Side-chain swaps in a minibinder against a DUF4399 domain-containing protein

The target was a bacterial DUF4399 domain-containing protein: MKKILFPLIALGLVMPAVAEDKVPRTPSPKGAQVRIITPKNGKTVKGPVRVVFGLKGMGVCPAGLVLPDGKPKENTGHHHLLVDTEKLPSMSLPMVASDKLIHFGGGQTEHTLNLPPGKHTLQLVFADFAHIAHNPPVVSKKITITVEAKAKKK

The starting design was a 69-residue minibinder: DKRIEELFERVKKGEDLEEILKELLEVASDEWREMIEAMKKLYEKEKKDDVLRAFFIYLKQTYEAEKKQ

Predicted starting complex, target first:
């Protein structure tokens, strides 16, 4: 059954199931996009890397905010920055912060990374009040940058 | 069912949200268990009560929508 599928067992030992998906997902509108405004793909950066986040077709809302009816504000979310991450995390579960996945739950739109010298990848994922990616996912292209050591030992 | 409603009441009373998450896992269906485990990990790492409280409100609304059927 559709929605119900319910819950044959909603009760005793189970939560009511959402009939369609395992986990309800916050929708994203057509044309929603995130991108890394700076640095550009392929750029060599000396010292700390300032990453500026772009957004099109959606608005920024801090984590943890829902409307009185329990639903997120339509077409909003906040950025998440993936650093040196080969595979995207699950798009249907809350993303857990780590040294490679940074939450911007206050609605911040830029961040400065201190990365060791070498090649690094950066990618953005937009997500809802609970740090769950929207459906369809709003994910940037992955970029590769090269970080040089700060000037000089000479 | 009543057990789930009691958990939501404990959230409103300001009880320990982490303990409520543990109890929720005891009754969660397979469909929801992965999500609740991920939320538990997130809370352990960040300790953001407002995010977890919003998550519980969301669950409650989903549960109540099912009851209307």
């Amino acid at each position: 059954m559709k929605k119900i599928l319910f819950p044959l067992i909603a009760l005793g030992l189970v939560m009511p199931a959402v009939a369609e998906d395992k986990v309800p997902r916050t929708p994203s509108p057509k044309g929603a996009q995130v991108r890394i405004i700076t640095p550009k793909n392929g750029k060599t950066v000396k010292g700390p890397v300032r990453v500026v986040f772009g957004l099109k077709g959606m608005g920024v809302c801090p984590a943890g905010l829902v409307l009185p009816d329990g639903k997120p504000k339509e077409n909003t979310g906040h950025h998440h920055l993936l650093v040196d991450t080969e595979k995207l995390p699950s798009m249907s579960l809350p993303m857990v912060a780590s040294d490679k996945l940074i939450h911007f739950g206050g609605g911040q739109t830029e961040h400065t990374l201190n990365l060791p010298p070498g090649k690094h990848t950066l990618q953005l994922v937009f997500a809802d009040f609970a740090h769950i990616a929207h459906n369809p996912p709003v994910v940037s292209k992955k970029i590769t940058i090269t970080v040089e050591a700060k000037a000089k030992k000479k | 069912d009543k057990r789930i409603e009691e958990l939501f009441e404990r959230v409103k009373k300001g009880e320990d949200l982490e303990e409520i998450l543990k109890e929720l896992l005891e009754v969660a269906s397979d469909e929801w268990r992965e999500m609740i485990e991920a939320m538990k990990k997130l809370y352990e790492k960040e300790k953001k009560d407002d995010v977890l409280r919003a998550f519980f409100i969301y669950l409650k609304q989903t549960y109540e929508a099912e009851k209307k059927q």

All structures and outcomes described here were computed, with no binding measurements behind them.

The first candidate combined Q61→R and E66→R in the binder's fourth helix, where Q61 had rested against target D69 and E66 against target P16. Predicted affinity went up, and this design became the baseline. In a shifted pose, R66 formed a salt bridge with target D21, while R61 lay against target G70 and the like-charged K71. The new charge pair may have outweighed that repulsion, although neither swap was tested alone.

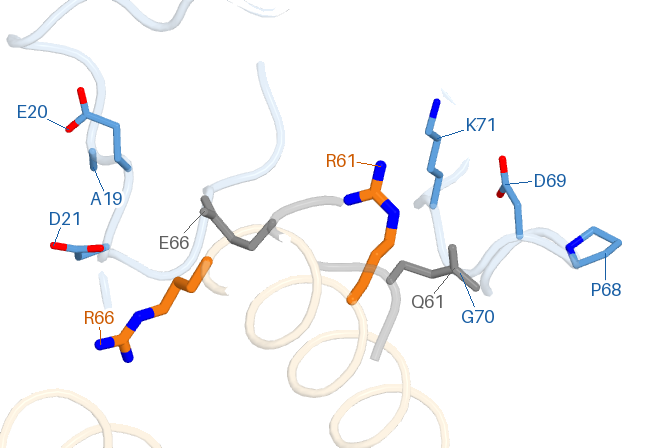
Q61→R and E66→R near target D21, D69, G70 and K71, with old side chains in gray, new ones in orange and target residues in blue. Throughout, dashed lines are the polar contacts of just the one model drawn; the discussion ignores those that don't recur across predictions.

L42→N, in the third helix, replaced a leucine that had touched target V96, H103 and H131. The variant was expected to bind more strongly than the baseline and was kept. N42 still met H103 and also hydrogen-bonded to the target backbone at M95 and A97. This loop apparently offered polar backbone groups that an amide could satisfy and a hydrocarbon could not.

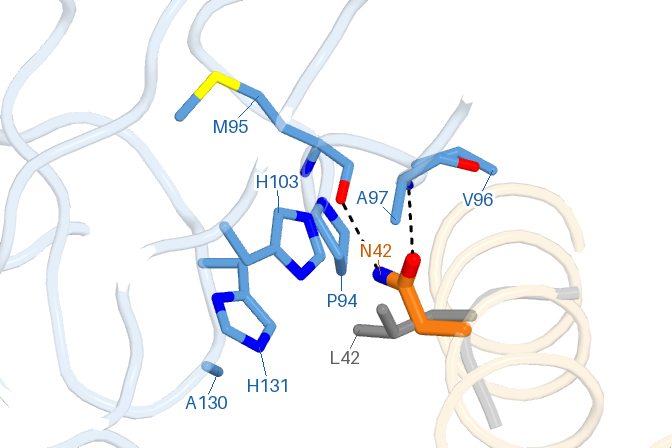
L42→N beside target M95, V96, A97 and H103.

N42→S shortened that asparagine, and the accompanying R66→K replaced an arginine that touched target E20 and bonded to the backbone of D21. The pair was flagged as probably looser than the baseline and was dropped. Serine held only the bond to target M95, lysine found no lasting partner, and the pose moved. Both side chains probably lacked the reach and bonding capacity of their predecessors.

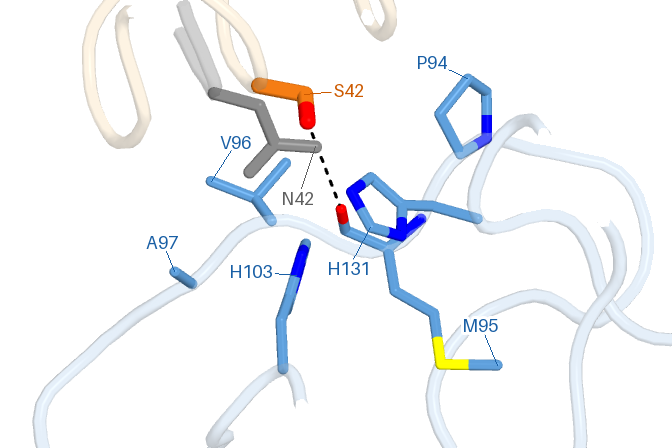
N42→S beside target M95, A97 and H103.

The next candidate joined K12→E, away from the interface in the first helix, with K45→R in the third, where lysine had leaned on target A97. In the modelled complex it bound more favorably, and both swaps were carried forward. E12 stayed clear of the target, whereas R45 extended along A97 and S98 to form a salt bridge with target D99. That bridge was a plausible, though unisolated, source of the gain.

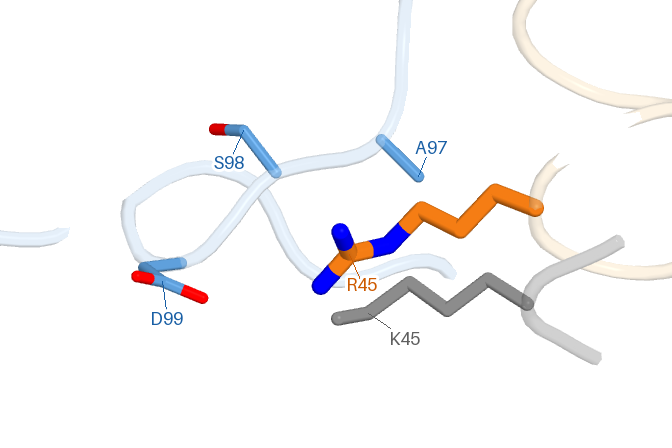
K45→R alongside target A97, S98 and D99.

E34→D trimmed a third-helix glutamate that lay against target L93. The interaction was predicted to be essentially unaffected, and the baseline retained E34. Aspartate reached the same leucine, suggesting that this contact depended little on the length of the acidic side chain.

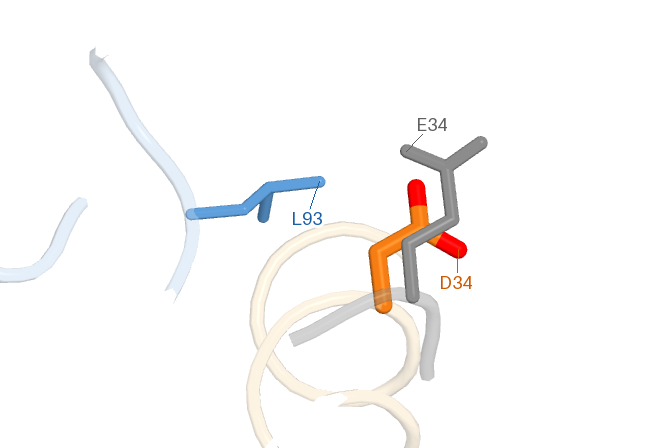
E34→D next to target L93.

R45→N was then paired with Y58→W. The arginine had bridged to target D99, while the tyrosine, in the fourth helix, had touched target V23 and F129 and hydrogen-bonded to the backbone of P24. Predicted affinity fell sharply, and the baseline stood. No reliable pose emerged from which to read new contacts. Asparagine lacked the positive charge and the bulkier tryptophan lacked the hydroxyl, so either could have been responsible.

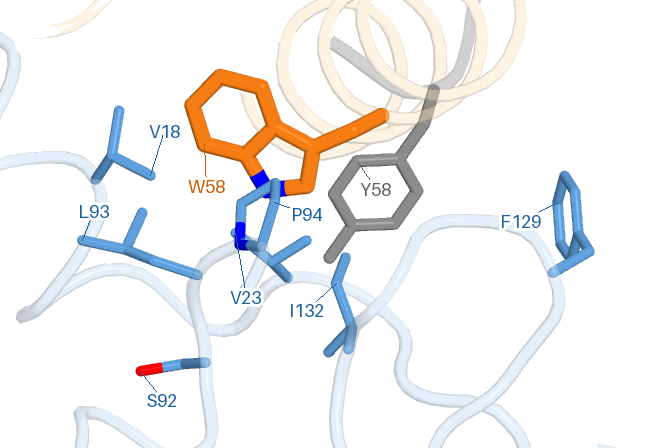
Y58→W with target V23, P94, F129 and I132.

W32→F and T62→E altered two neighbors of target V23, which W32 had grazed from the third helix and T62 had contacted from the fourth. Weaker binding was expected, and neither swap was kept. The binder shifted, leaving F32 without a steady partner and E62 against target P24. A carboxylate may have been poorly suited to this nonpolar stretch, though the smaller aromatic ring could also have contributed.

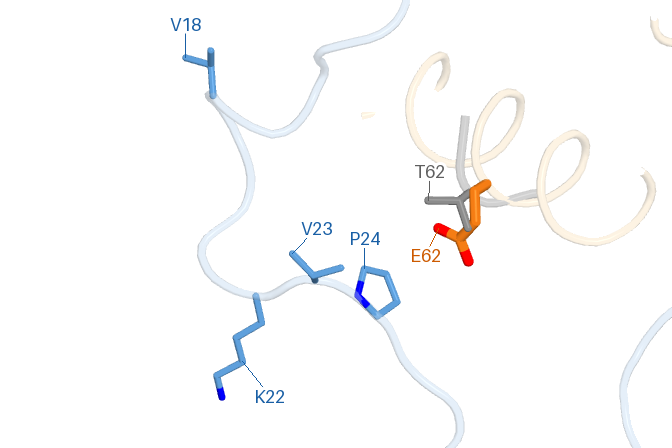
T62→E near target K22, V23 and P24.

M39→Q changed a third-helix methionine that lay against target P94 and A130, and K48→D changed a binder loop residue outside the interface. The candidate was predicted to be tighter and became the baseline. Q39 preserved the P94 contact and added a hydrogen bond to the backbone of A130, while D48 remained unengaged. As at binder position 42, an amide seemed to suit the target's backbone, although an effect of the charge reversal could not be excluded.

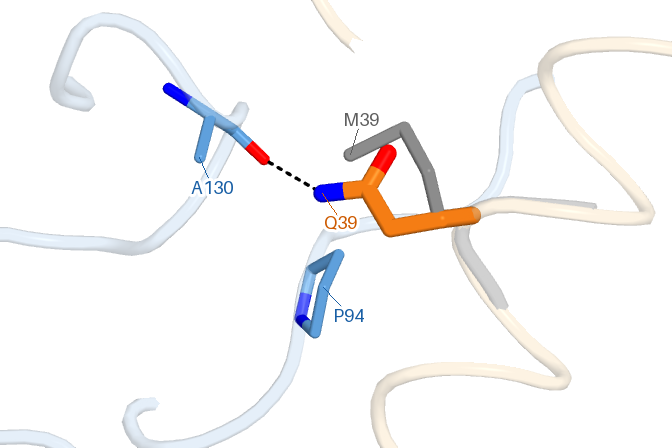
M39→Q beside target P94 and A130.

R66→Y removed an arginine that by then was hydrogen-bonded to the backbone of target E20. The modelled variant bound less favorably, so R66 stayed. Tyrosine touched target I9 and bonded to the backbone of target K22, but binder E31 lost its contact with that lysine. A long, cationic side chain probably matched the acidic E20 and D21 segment better.

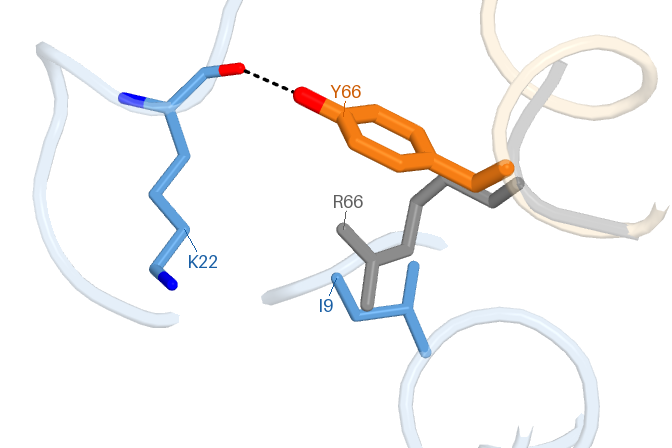
R66→Y near target I9 and K22, with the old binder laid onto the new pose.

In the following candidate, K41→M replaced a third-helix lysine resting on target V96, and D49→L replaced a fourth-helix aspartate with no persistent target contact. The computed interaction was favored, and both swaps entered the baseline. M41 still lay on V96, and L49 gained no partner. An uncharged side chain may have been a better neighbor for valine, but the unchanged contacts did not establish a cause.

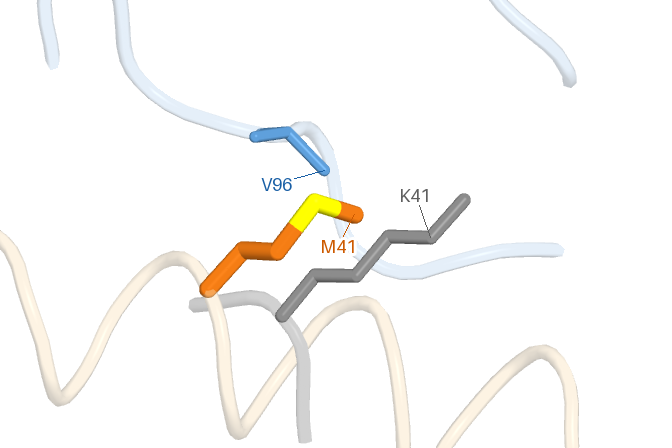
K41→M next to target V96.

M35→G and R61→N were introduced together. M35, in the third helix, had pressed against target V23 and P94, and R61 against target K71. Predicted affinity dropped steeply, and the candidate was discarded. The binder could not be placed with confidence. Glycine may have destabilized the helix and stripped away nonpolar surface, while asparagine may have been too short to reach the target loop.

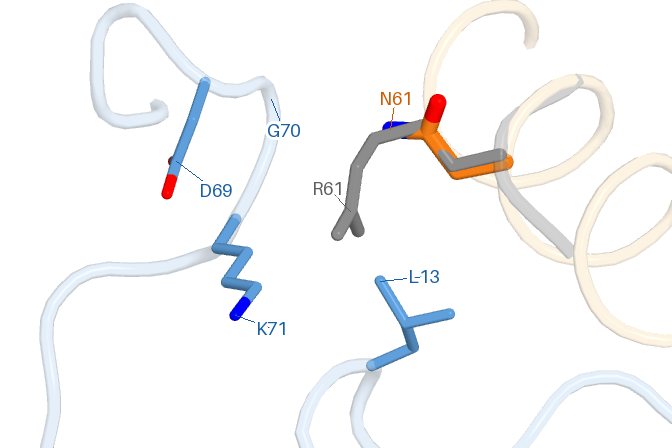
R61→N near target D69, G70 and K71, with the variant laid onto the earlier pose.

E31→F and M41→H both lay in the third helix, where E31 had touched target D21 and K22, and M41 target V96. Much weaker binding was expected, and the baseline was left unchanged. Those contacts survived in a shifted pose, and H41 even added a hydrogen bond to the backbone of target A97. The contacts therefore did not explain the loss, although a nonpolar ring beside charged residues and a polar ring beside valine were both plausible mismatches.

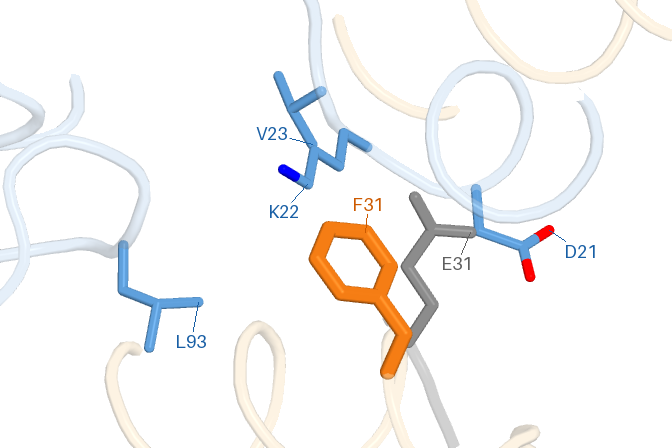
E31→F near target D21, K22, V23 and L93.

N42→L and R61→Q restored two starting residues. N42 had been bonded to the target backbone at M95 and A97, and R61 had lain beside target K71. The combination was flagged as probably far looser and was set aside. It yielded no dependable pose. Leucine's inability to make the two hydrogen bonds fitted the earlier results at position 42, but the share due to Q61 remained unknown.

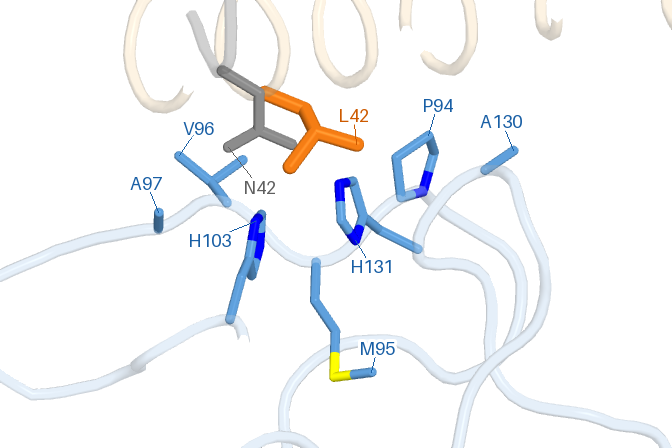
N42→L near target M95, A97 and H103, with the variant laid onto the earlier pose.

E31→D shortened the glutamate beside target D21 and K22, while D50→S replaced a fourth-helix aspartate touching target G64. In the model, the variant bound about as favorably as the baseline, which was retained. D31 kept only the K22 contact, S50 brushed target A63 and G64, and binder R66 regained its salt bridge with D21. Small losses and gains may have cancelled.

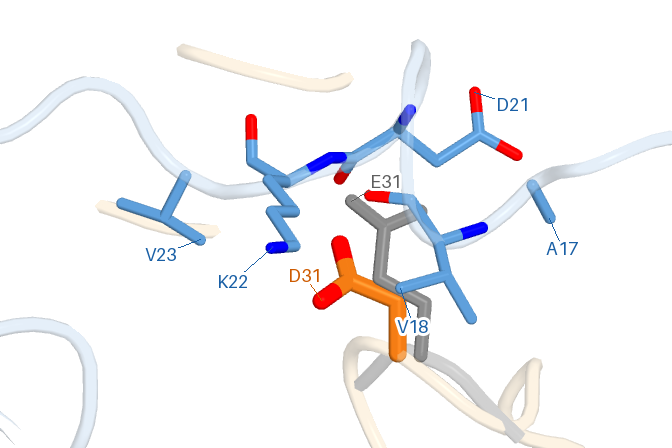
E31→D near target D21, K22 and V23.

M35→A, made alone, cut back the methionine that contacted target V23 and P94. The interaction was predicted to be favored, and the swap was adopted. A35 still touched P94, and binder F55 now reached V23. The smaller residue may have allowed a closer fit while, unlike glycine, preserving a methyl group and a strong helical tendency.

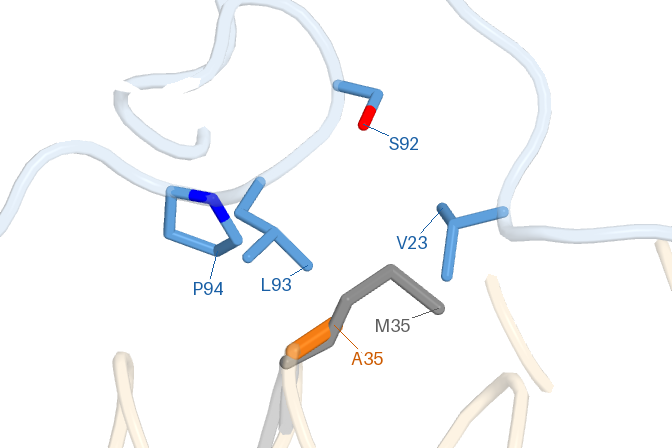
M35→A near target V23, L93 and P94.

M41→W and A54→I enlarged two binder residues, the first resting on target V96 and the second, in the fourth helix, against target G64, V66 and F129. Predicted affinity went down markedly, and the swaps were rejected. W41 only skimmed V96. I54 kept all three neighbors, but binder W32 and Y58 lost target V23, and binder R45 lost target S98. Added bulk at either site may have propped the surfaces apart.

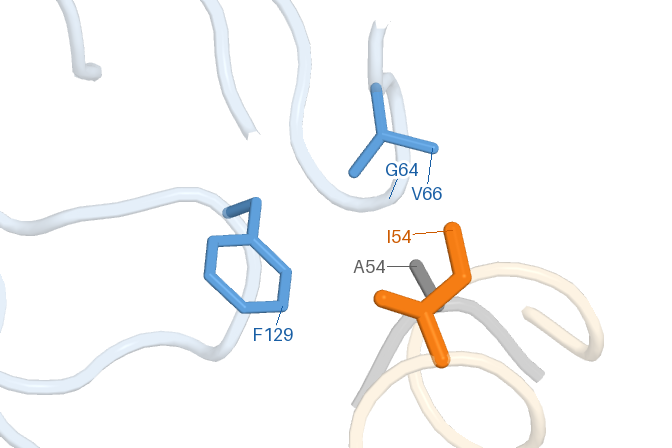
A54→I beside target G64, V66 and F129.

The best design carried K12→E, M35→A, M39→Q, K41→M, L42→N, K45→R, K48→D, D49→L, Q61→R and E66→R, and was predicted to bind far better than the start. Its sequence was: DKRIEELFERVEKGEDLEEILKELLEVASDEWREAIEAQKMNYEREKDLDVLRAFFIYLKRTYEARKKQ

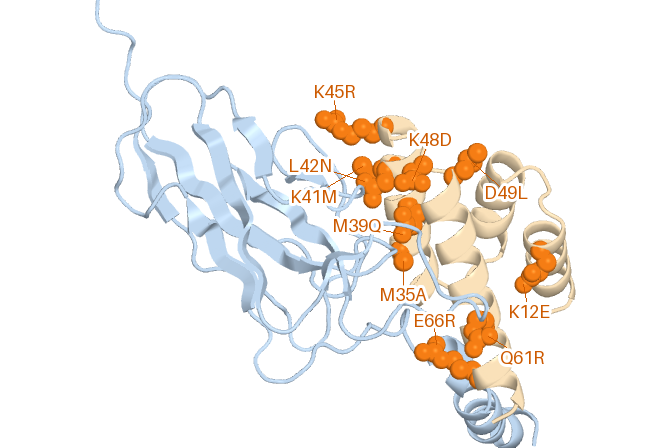
The final complex, with the target in pale blue, the binder in pale orange and side chains differing from the start as orange spheres.

Overall, the predictions favored a binder whose third and fourth helices met the target's loops with hydrogen bonds to the backbone and compact nonpolar contacts. The clearest preferences, each isolated by a single swap, were asparagine at binder position 42, bonding to target M95 and A97, and alanine at 35, against target P94. Arginine was also preferred to tyrosine at 66, near acidic target D21. Paired swaps gave less direct support to an amide at 39, methionine at 41 and arginines at 45 and 61, although the R45 salt bridge was absent from the final model. Among the binder's unchanged residues, E46 bonded to target H103, the small A54 fitted against target G64, V66 and F129, and Y58 combined ring contacts with a bond to the backbone of target P24.

The predictions disfavored candidates with glycine at 35, serine or leucine at 42, glutamate at 62, aromatic rings at 31 or 41, or greater bulk at 54 or 58. Because those swaps were made in pairs, each stood as a caution whose individual cost was mostly unresolved.